Biochemist: The surface our binder covers is a patch of strands, loops and the start of a helix on an Asp23/Gls24 family envelope stress response protein from unclassified Actinomycetota.

The target sequence: MSDPRPDAAPAGGGGVTISDNVVAKVAFKAISGIEGIHALGGTSSRALAGLRGDKATPGISVDLHEGSVDIDITMSIVFGASVPAIAEACRKAVSQQVEATTGLPVRAVNVLVTDVVFPEDQAGSPS

The starting minibinder, 89 residues long: SSKILDAVIEALEKLSTGGKNEAIEVIQNYLQEVLKSPEAAKELMKQYDKIIEKLEKEAKNKENEEPKNFLRIIIKLLKRFIKRLKKKQ

Predicted complex (target, then binder):
Amino acid sequence: MSDPRPDAAPAGGGGVTISDNVVAKVAFKAISGIEGIHALGGTSSRALAGLRGDKATPGISVDLHEGSVDIDITMSIVFGASVPAIAEACRKAVSQQVEATTGLPVRAVNVLVTDVVFPEDQAGSPS
Amino acid sequence: SSKILDAVIEALEKLSTGGKNEAIEVIQNYLQEVLKSPEAAKELMKQYDKIIEKLEKEAKNKENEEPKNFLRIIIKLLKRFIKRLKKKQ
Repeated sequence: MSDPRPDAAPAGGGGVTISDNVVAKVAFKAISGIEGIHALGGTSSRALAGLRGDKATPGISVDLHEGSVDIDITMSIVFGASVPAIAEACRKAVSQQVEATTGLPVRAVNVLVTDVVFPEDQAGSPS
Repeated sequence: SSKILDAVIEALEKLSTGGKNEAIEVIQNYLQEVLKSPEAAKELMKQYDKIIEKLEKEAKNKENEEPKNFLRIIIKLLKRFIKRLKKKQ
């Protein structure tokens, strides 16, 4: 039987030419200007990125599926920021930039909020 | 009379239907209203210890990670918010 996806990729070509690391870097850049995000990942997410040797994309996880991409983004937000608005802004910006740069369709962009912070004096408060 | 407990219940209901973003939003909206109303702030501070105790107990009882993590986020947020209210007095 013939290949059911003849125009998805050429036969005998380079296979997967786009790594999850490249997609993660594109996604990270795409969301860097979005208001309300306090930090991507967290202390543990930064440690995980260091173990994988990819300190540039804390909190971003990429999964490549059958020529498409799922992207999970873990973050803390500033109190008062709209979580639905941030999630939608991330979805739009990441989808647009990943598709434009890599040619891969983005199937899902999932935002996971792990903390809500006040950036002023919550850090270092004595008690 | 316990508006913070009503807000937490509503948020947990939204979480149970997959509305993670909506659940956080419910809590934030309540707290933003507390910032606008001295009466609401007094009520929250009056009930705070009891509410935190209830939420910590619920977080320990949850087996599923999603509601457990959500309750931890809410407990941390409430603790930070109360510190902020106490400093402004």

Structural biologist: The binder meets it with helices 2 and 4. All the structures and binding outcomes we discuss come from computation, not experiment.

Biochemist: The first trial puts alanine in place of the binder's Asn21, which touches target Val83, and tyrosine in place of Phe81, which touches target Phe79 and Phe118.

Structural biologist: The pair is predicted to bind worse than the start. Alanine still meets Val83, but tyrosine loses Phe79. That loss may matter, though the swaps cannot be separated here.

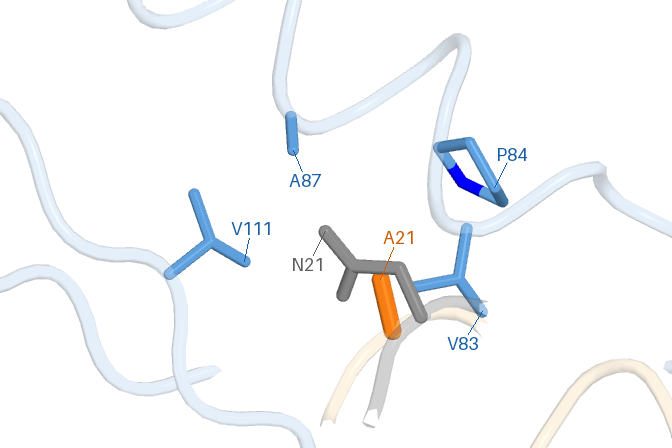
Alanine in place of Asn21 near target Val83, with the old side chain gray, the new one orange and target residues blue. Each close-up shows one of several predicted models, with close polar atoms joined by dashes; some don't hold up in repeat predictions, and the text doesn't count them.

Biochemist: What about asparagine in place of Gln28? On helix 2, the glutamine lies against target Phe79 and hydrogen-bonds to the backbone of Gly80 and Ala81.

Structural biologist: The modelled interaction gets much weaker. Only the Ala81 bond survives, probably because the shorter side chain cannot span that loop.

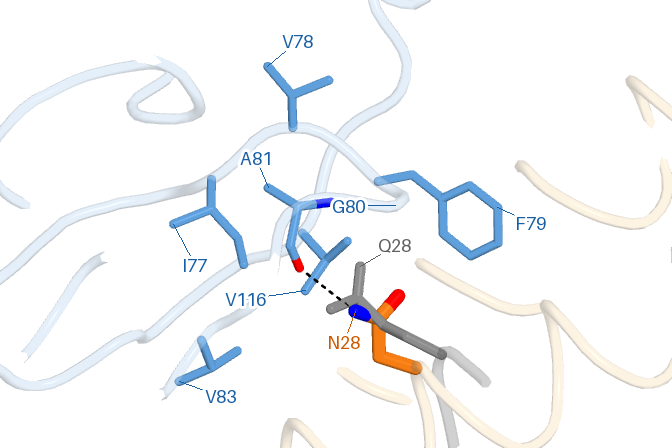
Asparagine in place of Gln28, beside target Phe79, Gly80 and Ala81.

Biochemist: And leucine in place of Ile73, which rests on target Thr114 from helix 4?

Structural biologist: That is predicted to be harmless, but no gain, so the start remains the running best. Leucine touches target Asp115 instead, and binder Leu77 leaves target Phe118. The similar side chains seem to fit about equally.

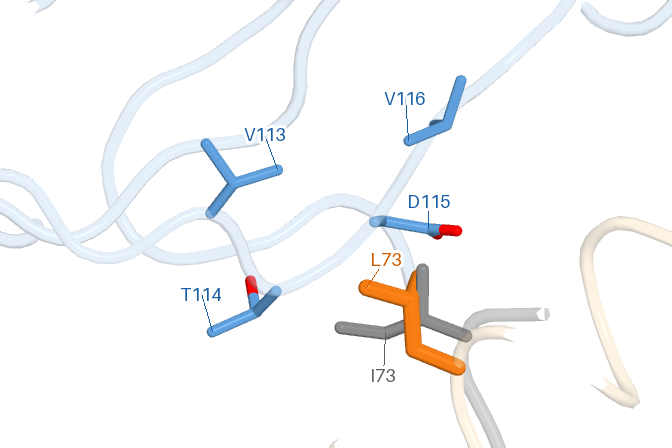
Leucine in place of Ile73, beside target Thr114 and Asp115.

Biochemist: Next comes asparagine in place of Glu25, with threonine in place of Phe70. Glu25 hydrogen-bonds to the target's Val83 backbone and touches Pro84; Phe70 has no lasting contact.

Structural biologist: Predicted affinity is higher, and both enter the running best. Asparagine keeps those contacts and also nestles against Val83, while threonine stays off the target. The snugger fit may help, but either swap could be responsible.

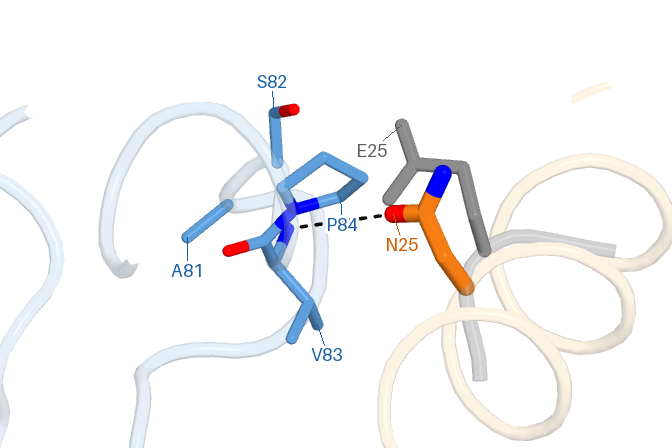
Asparagine in place of Glu25, beside target Val83 and Pro84.

Biochemist: Suppose tyrosine goes in place of Phe81 alone, where the ring meets target Phe79 and Phe118.

Structural biologist: That is predicted to be harmful. Again only the Phe118 contact remains. The added hydroxyl may sit poorly against this nonpolar patch.

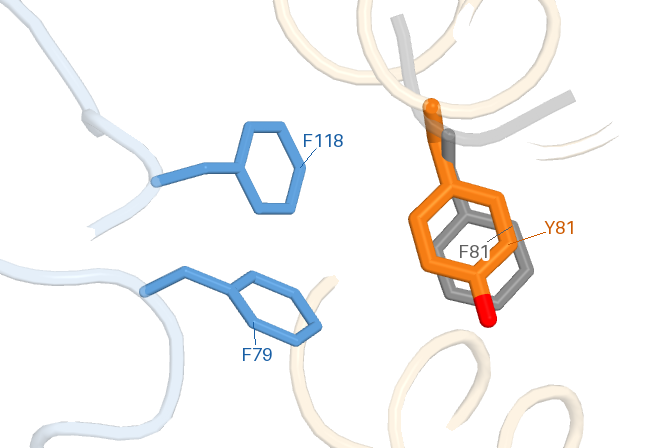
Tyrosine in place of Phe81, with target Phe79 and Phe118.

Biochemist: How does lysine do in place of Asn25, which touches target Val83 and Pro84 and bonds to the Val83 backbone?

Structural biologist: It is predicted to bind far worse. Lysine retains only Pro84. Glutamate and asparagine can both accept a hydrogen bond and lysine cannot, which may explain the loss.

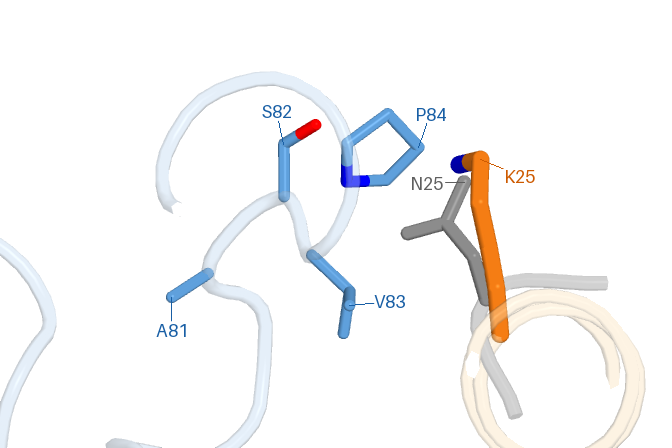
Lysine in place of Asn25, beside target Val83 and Pro84.

Biochemist: Then take leucine in place of Phe81, the ring against target Phe79 and Phe118.

Structural biologist: It is inferior by the score. Like tyrosine, leucine holds Phe118 and loses Phe79, so in this design nonpolar character alone seems insufficient.

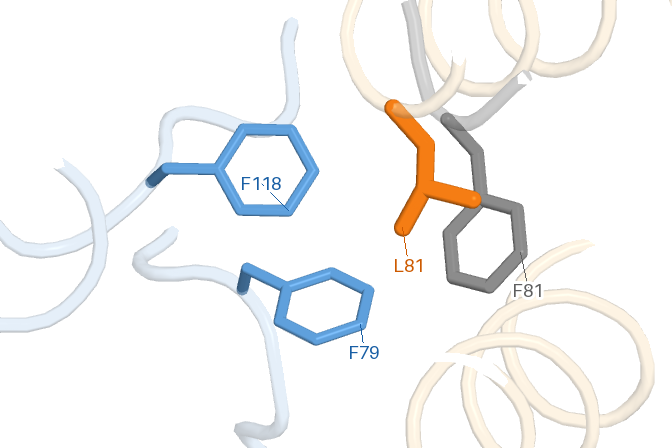
Leucine in place of Phe81, with target Phe79 and Phe118.

Biochemist: Now tyrosine in place of Leu31, and tryptophan in place of Leu77. Both leucines touch target Phe79, and Leu77 also meets Val116 and Phe118.

Structural biologist: Predicted affinity is much lower, and no reliable binding arrangement emerges. Either large ring might crowd Phe79, but there are no trustworthy contacts to show it.

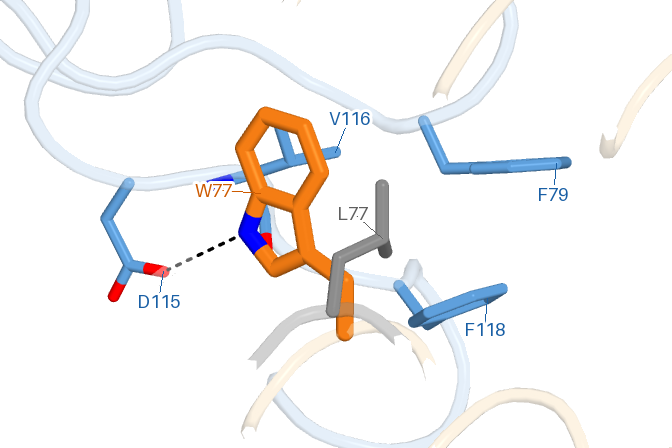
Tryptophan in place of Leu77, with target Phe79, Val116 and Phe118.

Biochemist: What of tryptophan in place of Gln28, which touches target Phe79 and bonds to the Gly80 and Ala81 backbone?

Structural biologist: The design is predicted to bind far worse, and its position on the target becomes uncertain. Together with the asparagine result, this suggests the loop needs both glutamine's reach and its amide.

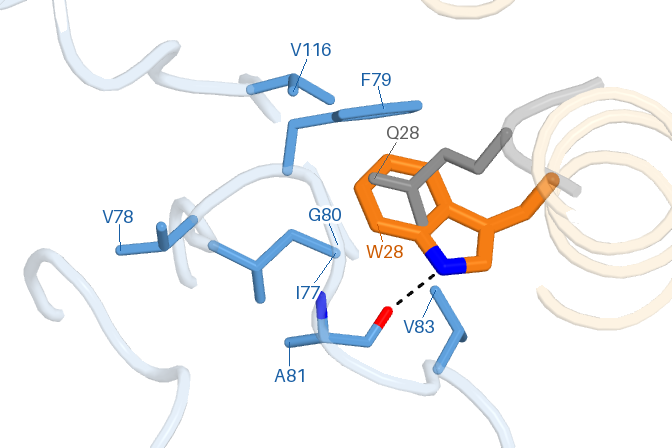
Tryptophan in place of Gln28, near target Phe79, Gly80 and Ala81.

Biochemist: And valine in place of Ile73, against target Thr114?

Structural biologist: The modelled interaction gets stronger, so valine joins the running best. It keeps Thr114, while binder Ile24 gains contact with target Val83 and binder Asn69 bonds to the target's Val113 backbone. Being smaller than isoleucine or leucine, it may let the helices settle closer.

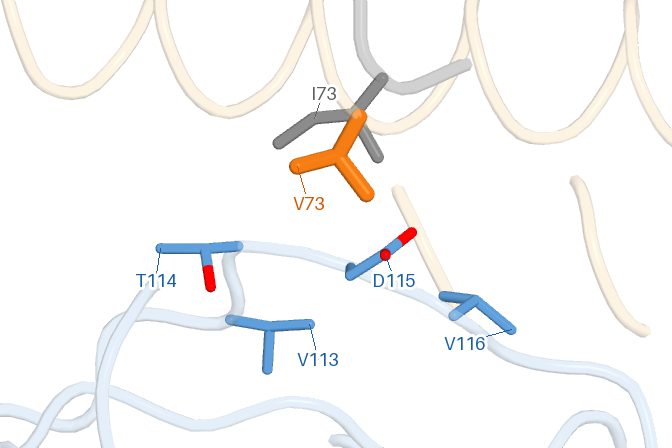
Valine in place of Ile73, beside target Val113 and Thr114.

Biochemist: Consider tyrosine in place of Ile24, which meets target Val83 and Val113, with tryptophan in place of Leu31, which meets target Phe79.

Structural biologist: They are far inferior by the score, with no dependable placement of the binder. Excess bulk is again plausible, though neither swap is tested alone.

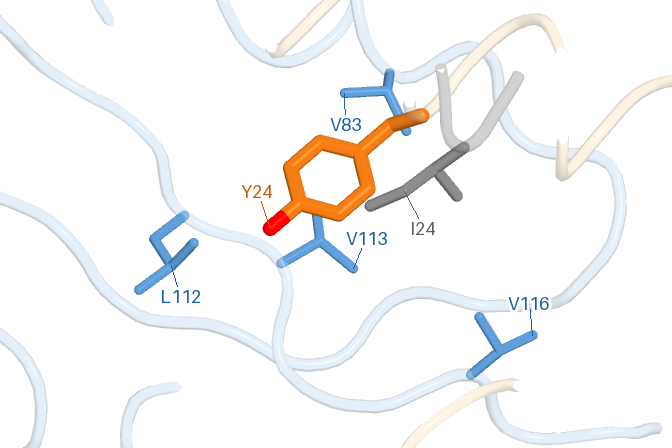
Tyrosine in place of Ile24, with target Val83 and Val113.

Biochemist: Next, aspartate in place of Glu22 and serine in place of Asn25. Both old residues touch target Pro84, and Asn25 bonds to the Val83 backbone.

Structural biologist: The pair is predicted to bind worse. Aspartate only grazes Pro84, and serine brushes Val83 and Pro84 without the hydrogen bond. They may simply be too short.

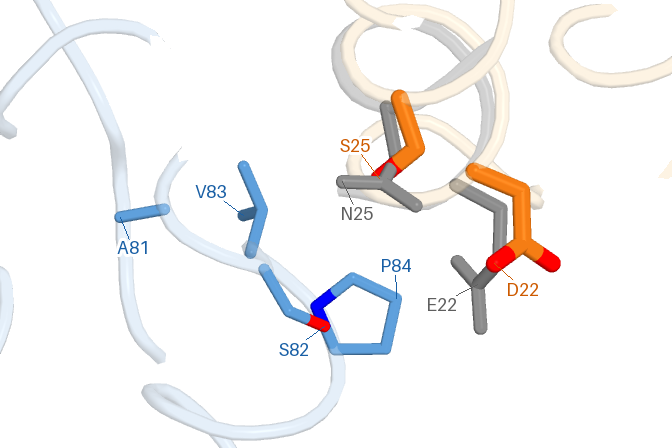
Serine in place of Asn25 and aspartate in place of Glu22, near target Val83 and Pro84.

Biochemist: What does glutamate do in place of Leu77, among target Phe79, Val116 and Phe118?

Structural biologist: Predicted affinity is lower. Glutamate keeps only Val116, probably because a charge suits the aromatic rings poorly. Binder Gln32, Leu35 and Val73 pick up target Gly80, Phe79 and Val113 respectively, without making up the loss.

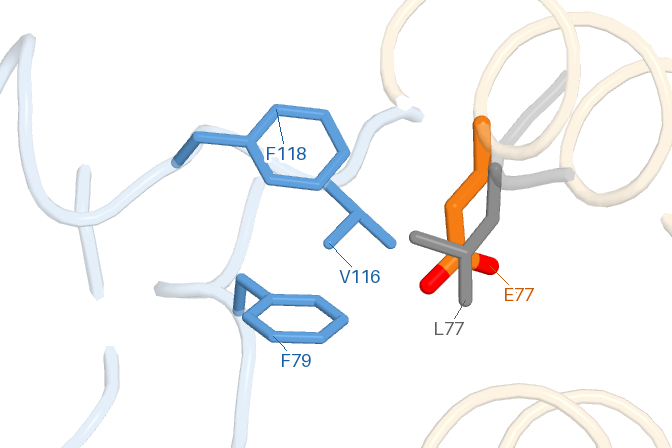
Glutamate in place of Leu77, with target Phe79, Val116 and Phe118.

Biochemist: And histidine in place of Glu66, which just brushes target Asn110?

Structural biologist: It is predicted to be harmful. Histidine makes no lasting contact, and binder Asn69 loses its bond to target Val113, so the effect may be indirect.

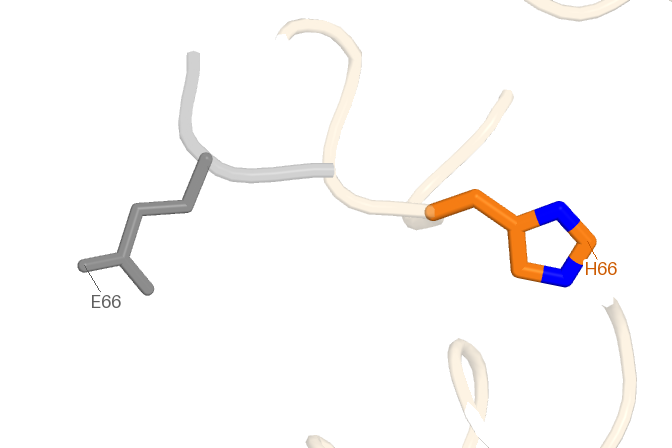
Histidine in place of Glu66, with the old binder overlaid on the new pose and no target residue close enough to draw.

Biochemist: Now glutamine in place of Leu77, and glutamate in place of Arg84. Leu77 touches target Phe79, Val116 and Phe118; Arg84 touches Phe118 and forms a salt bridge with Asp121.

Structural biologist: The modelled interaction gets far weaker, leaving no credible arrangement of the complex. Lost nonpolar packing and a negative charge facing Asp121 could each contribute.

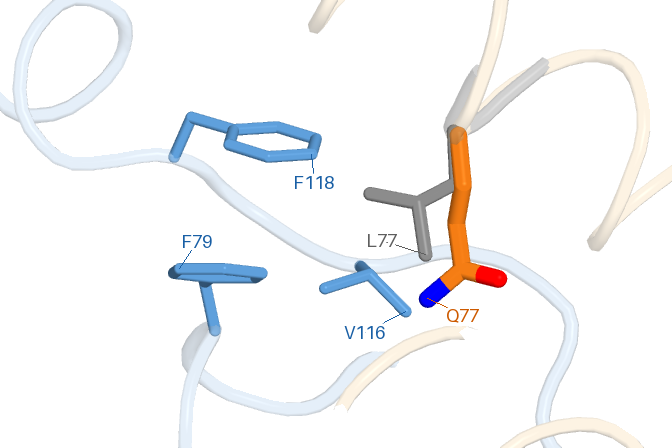
Glutamine in place of Leu77, with target Phe79, Val116 and Phe118.

Biochemist: What about methionine in place of Ile74, which has no steady contact with the target?

Structural biologist: It is predicted to be helpful and enters the running best. Methionine stays off the target too, so the contacts don't explain the gain.

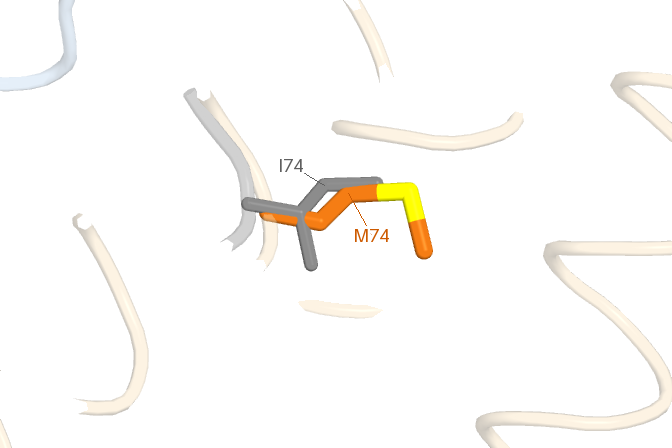
Methionine in place of Ile74, with no target residue close enough to draw.

Biochemist: Then leucine in place of Ile24, which meets target Val83 and Val113, and valine in place of Phe81, which by now touches only target Phe118.

Structural biologist: The pair is predicted to bind better, and both are carried forward. Leucine adds target Val116, and valine keeps Phe118. Binder Asn25, Gln28 and Leu35 gain target Val83, Gly80 and Phe79 respectively. With Phe81 already off Phe79, its ring may be dispensable, but neither swap can claim the gain alone.

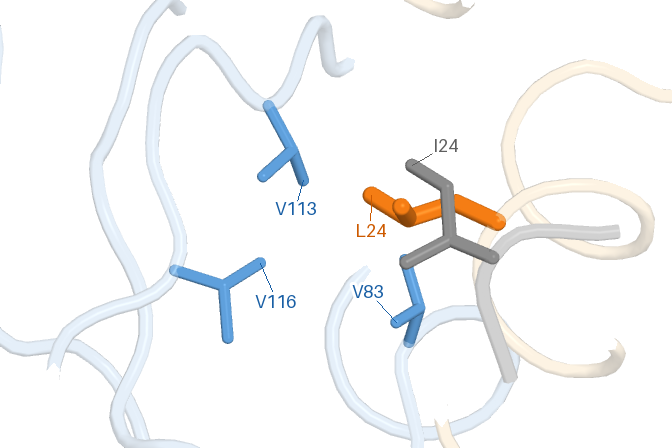
Leucine in place of Ile24, with target Val83, Val113 and Val116.

Biochemist: Take leucine in place of Lys20, and isoleucine in place of Leu77. Lys20 hydrogen-bonds to target Asn110 and touches Leu112; Leu77 meets target Phe79 and Val116.

Structural biologist: Predicted affinity is about the same, so neither is kept. The new leucine merely skims Leu112, and isoleucine trades Phe79 for Phe118. Binder Glu66 loses its bond to target Asn110, while binder Arg80 gains a salt bridge to target Asp121. These and other shifts seem to cancel.

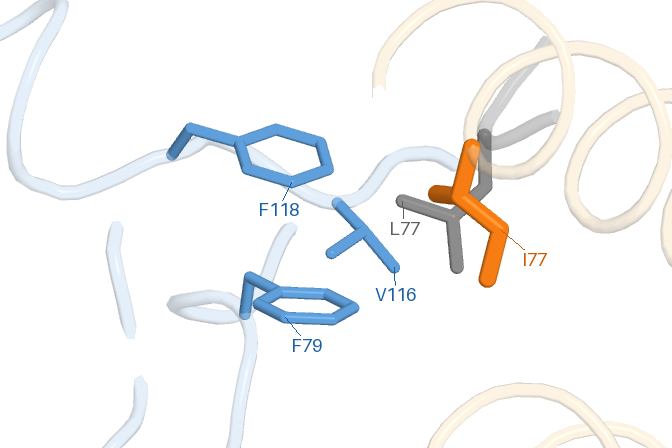
Isoleucine in place of Leu77, with target Phe79, Val116 and Phe118.

Biochemist: How about lysine in place of Glu66, and arginine in place of Asn69? Glu66 bonds to target Asn110 and touches Leu112, but sits near the like-charged Asp72. Asn69 meets target Leu48, Leu112 and Thr114 and bonds to the Val113 backbone.

Structural biologist: That design is inferior by the score. Lysine has no stable contact, arginine scarcely reaches Leu112, and binder Lys20 and Glu65 lose their target contacts. Any relief of charge repulsion seems outweighed by the lost bonds and packing.

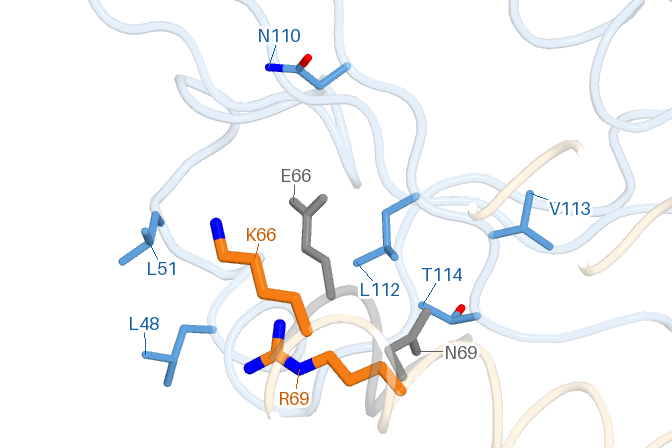
Arginine in place of Asn69 and lysine in place of Glu66, near target Asn110, Leu112 and Val113.

Biochemist: Which design comes out best overall?

Structural biologist: The one carrying Leu24, Asn25, Thr70, Val73, Met74 and Val81. It is predicted to bind far better than the start, with a confidently modelled interface.

Its sequence: SSKILDAVIEALEKLSTGGKNEALNVIQNYLQEVLKSPEAAKELMKQYDKIIEKLEKEAKNKENEEPKNTLRVMIKLLKRVIKRLKKKQ

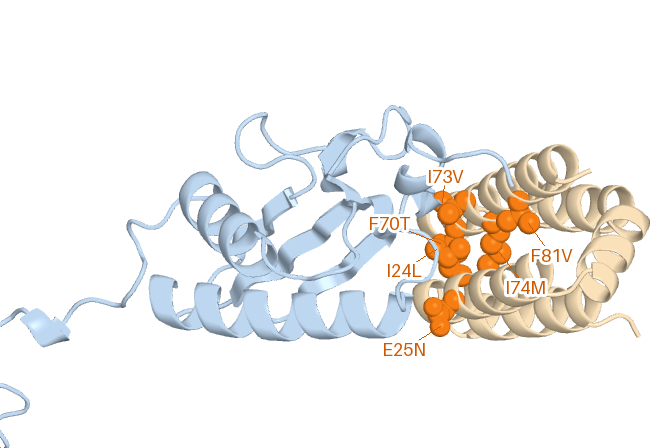
The whole final complex, with the target pale blue, the binder pale orange and the changed side chains as orange spheres.

Biochemist: So what does this target want from a binder?

Structural biologist: The predictions favor moderately sized nonpolar side chains at binder positions 24, 31, 35, 77 and 81, covering target Phe79, Val83, Val113, Val116 and Phe118, and a small valine at 73 against target Thr114. They favor amides that reach the target's backbone: Gln28 to Gly80 and Ala81, Asn25 to Val83, and Asn69 to Val113. The best design also keeps binder Lys76, Arg80 and Arg84 paired with target Asp115 and Asp121, though none is tested alone.

They disfavor shortening or enlarging binder Gln28, lysine at 25, tyrosine at 81, a negative charge at 77 and histidine at 66. On the evidence of paired swaps only, they also argue against large rings at 24, 31 and 77, and against reversing the charge at 84.